Editing a minibinder against a TetR-like protein

The target is a TetR-like C-terminal domain-containing protein from Gordonia alkanivorans.

Target sequence: MGNVELSRYVDDARLSRVPGLDQLLEQSRAIIRWSMTEPGLAALLFWRPVPGFEPSEAAFAPARAIVDQAREDLATAVARGELSPGADSEDALRLLTSVVSGIGSQQMSNEPGATYETGSYTGLLDDALQMWVRHYSP

Starting binder: SEDDEKFIKNLKYLIQFIKQQYANLLFSGNPTPAQIDGFRKFIVSLVKVFLEFEGKEDLEDEIIKMGLDIVPN

All structures and binding outcomes here are computed predictions, and none has been checked by experiment.

1. Q: Is Q21E+F42M predicted to be affinity-enhancing, affinity-reducing or affinity-neutral? A: Strongly affinity-reducing, with no reliable bound structure. In the starting binder, Gln21 hydrogen-bonds to the target's Ser109, and Phe42 rests against its Pro39, Ala43 and Met108. Glutamate swaps a neutral amide for a charge, and methionine swaps a flat ring for a flexible chain. Either could be responsible.

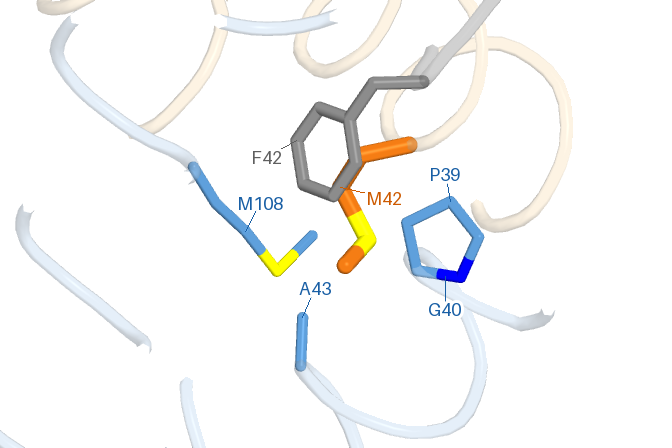
F42M overlaid on the earlier pose near target Pro39, Ala43 and Met108, with the old side chain gray, the new one orange and target residues blue. These views use one predicted model apiece and draw its polar contacts as dashes; the description keeps to bonds found in a majority of the models.

2. Q: Does S28L+L46Q leave predicted binding intact? A: No, it impairs it severely, and the complex cannot be modelled with confidence. Leucine lacks the hydroxyl that binder Ser28 offers to target Asn110. Glutamine puts a polar group where binder Leu46 lies against target Gly40 and Leu44, which is plausibly costly on a nonpolar surface.

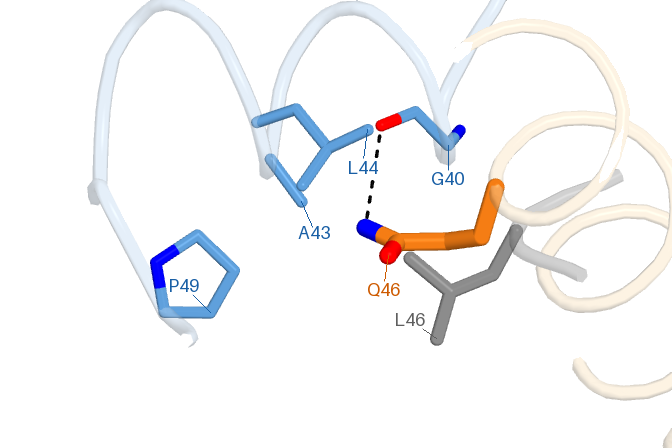
L46Q beside target Gly40, Ala43, Leu44 and Pro49.

3. Q: Would the binder be expected to bind better or worse after F50I+E52Q? A: Much worse, and its placement becomes uncertain. Binder Phe50 meets the ring of target Phe53, while binder Glu52 only grazes target Met1. Losing the aromatic pairing seems the likelier cause, though the edits are not tested separately.

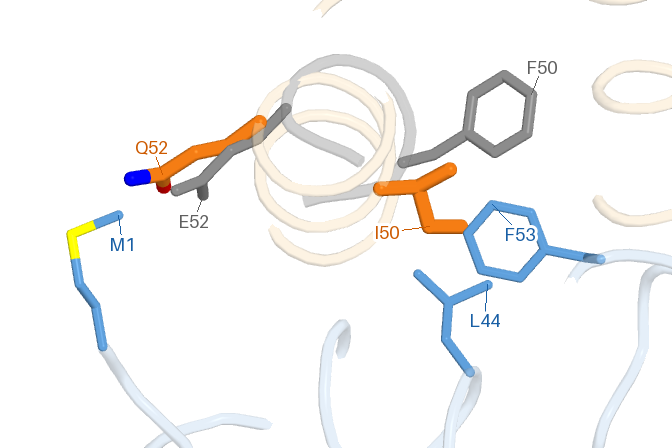
F50I+E52Q overlaid on the earlier pose, with target Met1, Leu44 and Phe53.

4. Q: What is the predicted binding outcome of N10Y? A: An improvement. Asn10, on the binder's first helix, contacts only target Val50. Tyrosine keeps that contact, extends along the same loop to Gly52 and Phe53, and hydrogen-bonds to the Gly52 backbone. A large ring with a polar tip appears to suit a loop offering both nonpolar surface and exposed backbone. The binder's own Phe53 also gains contact with target Leu44. This variant becomes the working design.

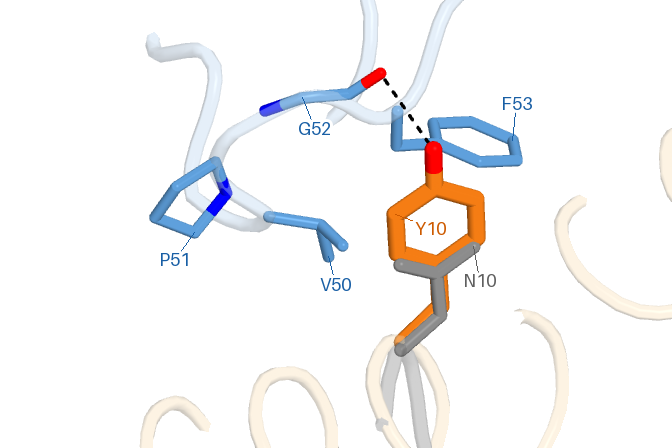
N10Y beside target Val50, Pro51, Gly52 and Phe53.

5. Q: Is the F17R+E52W variant predicted to be worse at binding than the working design? A: Yes, far worse, with no dependable docking arrangement. Binder Phe17 lies against target Ala43 and Pro49, a nonpolar spot that probably accommodates a charge poorly. Tryptophan also adds considerable bulk where binder Glu52 touches target Met1, so the cause may be shared.

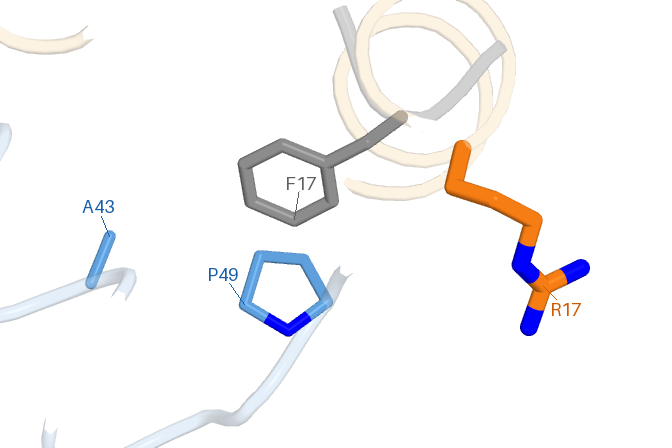
F17R overlaid on the earlier pose, with target Ala43 and Pro49.

6. Q: Does L14F+S45G weaken or strengthen the binder's modelled grip? A: It weakens it greatly, leaving no trustworthy complex. Binder Leu14 sits against target Val50, where a rigid ring may fit less well. Ser45, on the second helix, hydrogen-bonds to the backbone of target Gly40. Glycine has no side chain to do this and tends to loosen helices.

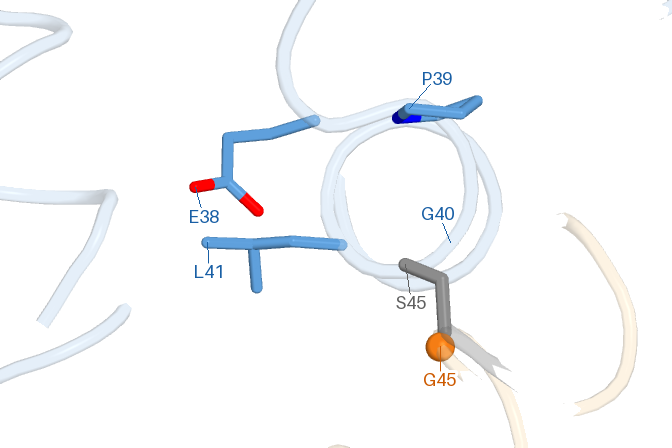
S45G beside target Glu38, Pro39, Gly40 and Leu41.

7. Q: How is the predicted effect of S45Y+L46G+F50K on affinity categorised? A: Strongly affinity-reducing, with no convincing bound pose. Tyrosine is probably too long to reproduce binder Ser45's bond to target Gly40. Glycine removes binder Leu46's cover over target Gly40 and Leu44, and lysine replaces the ring facing target Phe53 with a charged chain. Any of these could undermine the second helix's fit.

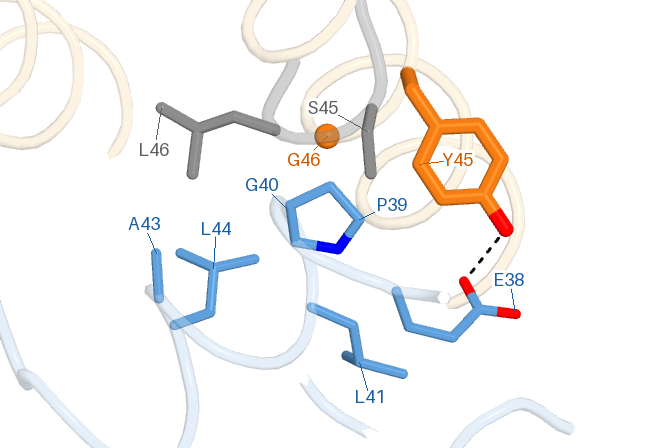
S45Y+L46G beside target Glu38, Pro39, Gly40, Leu41, Ala43 and Leu44.

8. Q: Does Y10L+F17H+F39L leave predicted binding intact? A: No, it impairs it badly. Binder Leu10 still covers target Val50, Gly52 and Phe53, but cannot make tyrosine's hydrogen bond. The more polar His17 keeps target Pro49 and loses Ala43, while binder Leu39 retains the contact with target Pro112. Elsewhere, binder Ser28 loses its bond to target Asn110, and binder Phe53 leaves target Leu44. The contacts point more to positions 10 and 17 than to 39.

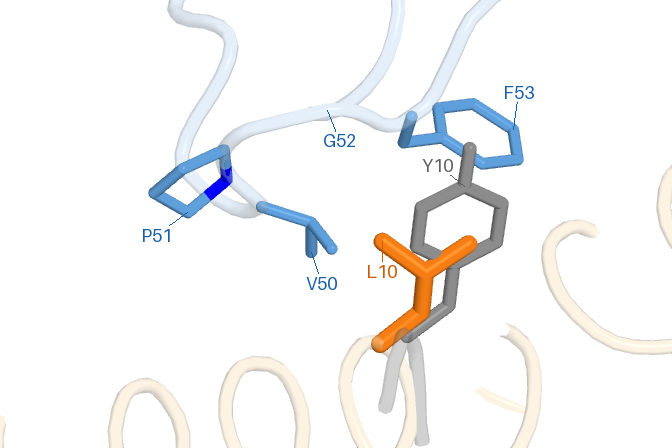
Y10L beside target Val50, Pro51, Gly52 and Phe53.

9. Q: Would the binder be expected to bind better or worse after Y13W+F17R+Q21M? A: Much worse. On the first helix, Trp13 keeps tyrosine's contact with target Pro51 but loses Val50. Arg17 touches target Pro49 and hydrogen-bonds to its backbone, yet gives up Ala43. Met21 only brushes target Met108 and Ser109, without glutamine's bond to Ser109. The new hydrogen bond apparently cannot offset the combined losses.

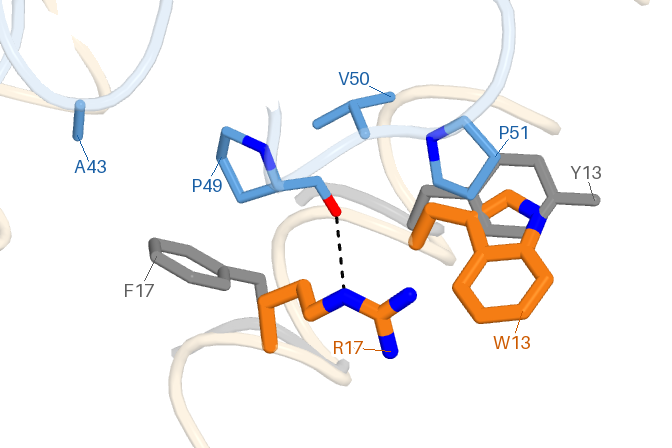
F17R+Y13W beside target Ala43, Pro49, Val50 and Pro51.

10. Q: What is the predicted binding outcome of L14P+A34S? A: A large reduction, with no secure placement on the target. Binder Ala34 hardly reaches target Pro112, so suspicion falls on position 14. Proline there removes the leucine that meets target Val50 and probably distorts the first helix, since it cannot donate a backbone hydrogen bond.

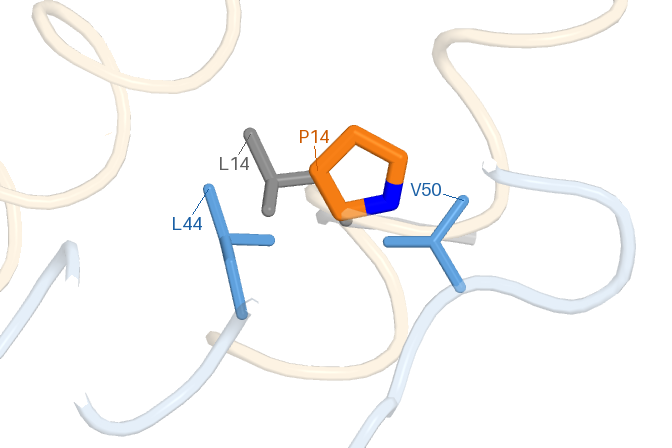
L14P beside target Leu44 and Val50.

11. Q: Is the Y13G+V49A variant predicted to be worse at binding than the working design? A: No, it is better. Binder Tyr13 rests on target Val50 and Pro51, whereas glycine just skims Val50. Binder Ala49 keeps valine's contact with target Leu41 but loses Leu44, and binder Phe42 trades target Met108 for Gly40. These mostly reduced contacts do not explain the gain, although smaller side chains might let the helices settle differently. Both edits enter the working design.

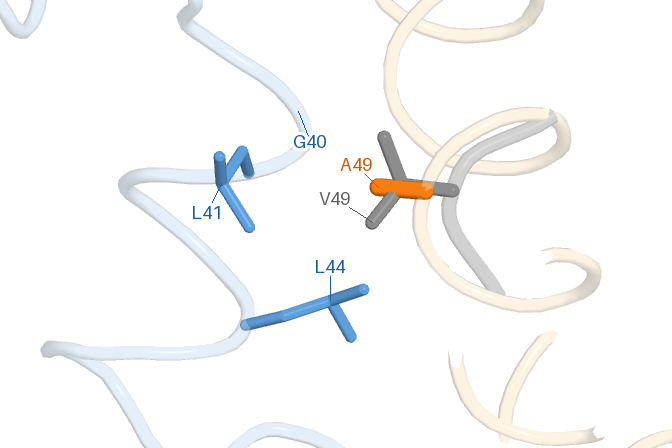
V49A beside target Gly40, Leu41 and Leu44.

12. Q: Does F39L+F53L+E54S weaken or strengthen the modelled grip? A: It strengthens it. Binder Leu39 meets target Pro112 just as phenylalanine does. Binder Leu53 keeps target Leu44, Phe53 and Pro55 but gives up Met1, Leu41 and Ala59. Binder Ser54 has only a glancing contact with target Phe53, where glutamate lay against it. Removing a charge beside that ring may help, but the contacts give no clear explanation and no edit can be credited alone. All three are carried forward.

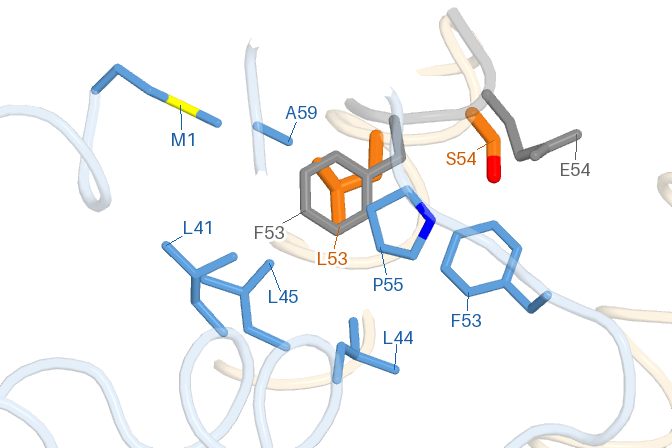
F53L+E54S with target Leu41, Leu44, Phe53, Pro55 and Ala59 among the residues shown.

13. Q: Is L46I predicted to be affinity-enhancing, affinity-reducing or affinity-neutral? A: Affinity-neutral. Isoleucine covers target Gly40 and Leu44 as leucine does. Alongside the earlier glutamine and glycine variants, this suggests that the site wants nonpolar bulk but tolerates different branching. The working design keeps Leu46.

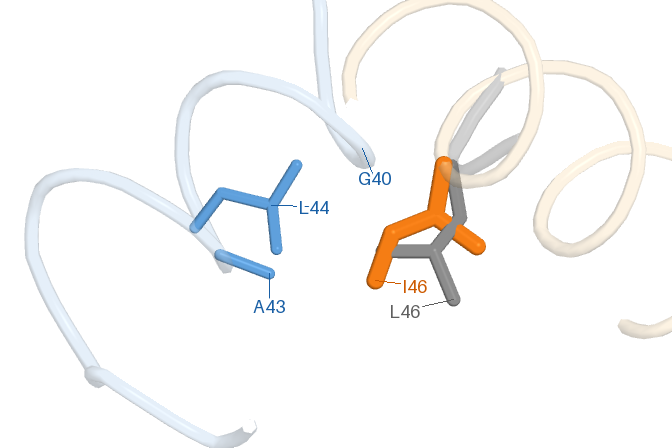
L46I beside target Gly40, Ala43 and Leu44.

14. Q: Does Y10N+L46I+D69A leave predicted binding intact? A: Yes, essentially untouched. Binder Asn10 contacts only target Phe53, losing Val50, Gly52 and the backbone hydrogen bond. Ile46 keeps leucine's contacts, and position 69, on the third helix, has no consistent target contact with either residue. Binder Leu53 gains target Leu41, while binder Phe42 loses target Gly40. Tyr10's earlier advantage may therefore depend on the surrounding sequence, or be offset here by the other edits. The working design is unchanged.

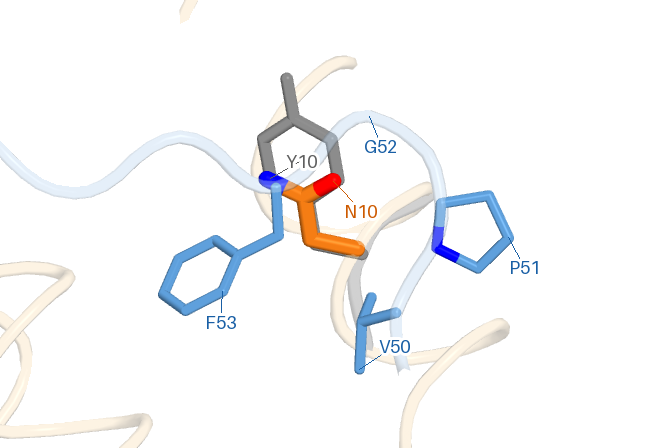
Y10N beside target Val50, Pro51, Gly52 and Phe53.

15. Q: Would the binder be expected to bind better or worse after S28Q+Q35K? A: Better. By this stage binder Ser28 has no stable contact with the target, and the longer glutamine restores a hydrogen bond to target Asn110. Binder Gln35 only grazes target Pro112, whereas lysine bonds to the Asn110 backbone. Long polar side chains from both helices seem well suited to reaching this residue, though their separate contributions are unknown. Both join the working design.

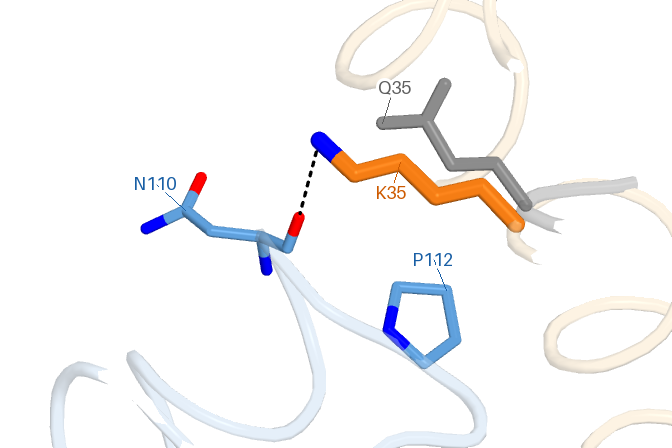
Q35K beside target Asn110 and Pro112.

16. Q: What is the predicted binding outcome of Y10V+F17I+L53I? A: A steep reduction. Binder Val10 keeps tyrosine's nonpolar contacts but not its bond to target Gly52. Ile17 shifts from target Pro49 to Arg48 and Val50, and binder Leu14 loses Val50. Binder Ile53 stays on target Phe53 but exchanges Leu44 for Pro55 and Ala59. All three new residues branch close to the backbone, which may suit these helices poorly, so being nonpolar is apparently not enough.

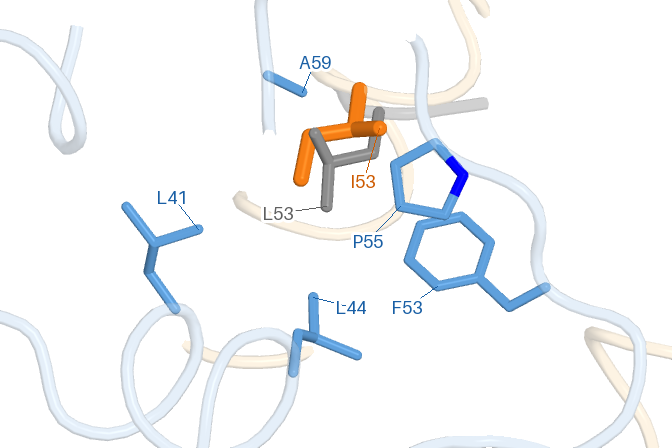
L53I beside target Leu41, Leu44, Phe53, Pro55 and Ala59.

17. Q: Is the F42L+A49Y variant predicted to be worse at binding than the working design? A: Yes, far worse. Binder Leu42 keeps target Pro39 and Met108 but loses the ring's contacts with Gly40 and Ala43. Binder Tyr49 keeps target Leu41 and adds contact and a hydrogen bond with Glu38, while binder Ser45 loses contact with target Pro39. Less coverage at 42, more bulk at 49, or both may unseat the second helix.

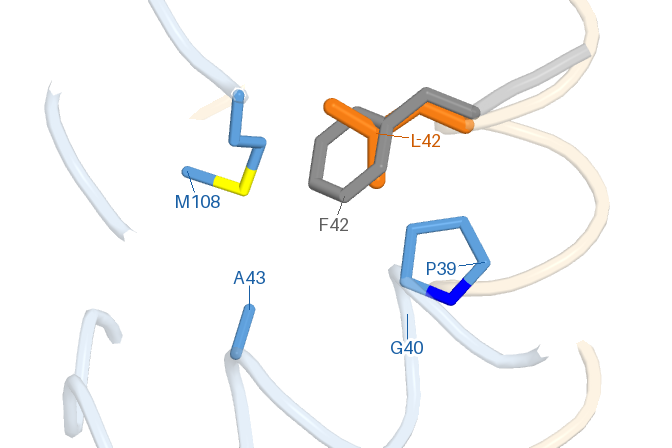
F42L beside target Pro39, Gly40, Ala43 and Met108.

The best design overall is variant 15, which carries N10Y+Y13G+S28Q+Q35K+F39L+V49A+F53L+E54S. It has a confidently modelled interface and is predicted to bind far better than the starting binder.

Final binder: SEDDEKFIKYLKGLIQFIKQQYANLLFQGNPTPAKIDGLRKFIVSLVKAFLELSGKEDLEDEIIKMGLDIVPN

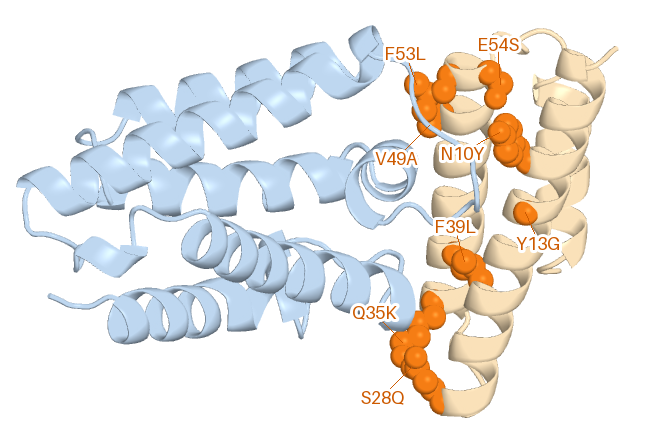
The final complex, with the target pale blue, the binder pale orange and side chains that differ from the start as orange spheres.

For this target, the predictions favor a largely nonpolar face across the binder's first two helices. On the second helix, that means Phe42 over target Pro39, Gly40, Ala43 and Met108, leucine or isoleucine at 46 against target Leu44, and Phe50 and Leu53 against target Phe53. On the first, it means Leu14 on target Val50 and Phe17 on target Pro49. Binder Leu25 and Leu39 cover target Pro112.

Around this face, they favor polar groups that can reach a partner: binder Ser45 for the target's Gly40 backbone, Gln21 for its Ser109, and Gln28 and Lys35 for its Asn110. Binder Tyr10 adds both packing and a bond to target Gly52, although a later variant does about as well without it. Small residues at binder positions 13, 49 and 54 feature in the improved designs.

The predictions disfavor proline within the first helix, polar or charged residues at binder positions 17, 46 and 50, glycine at 45 or 46, and bulky rings at 45 or 49. Every variant replacing binder Leu14, Phe17, Gln21, Phe42, Ser45 or Phe50 fares far worse. These warnings all come from combined edits, so they mark positions to treat with care without establishing the cost of any single change.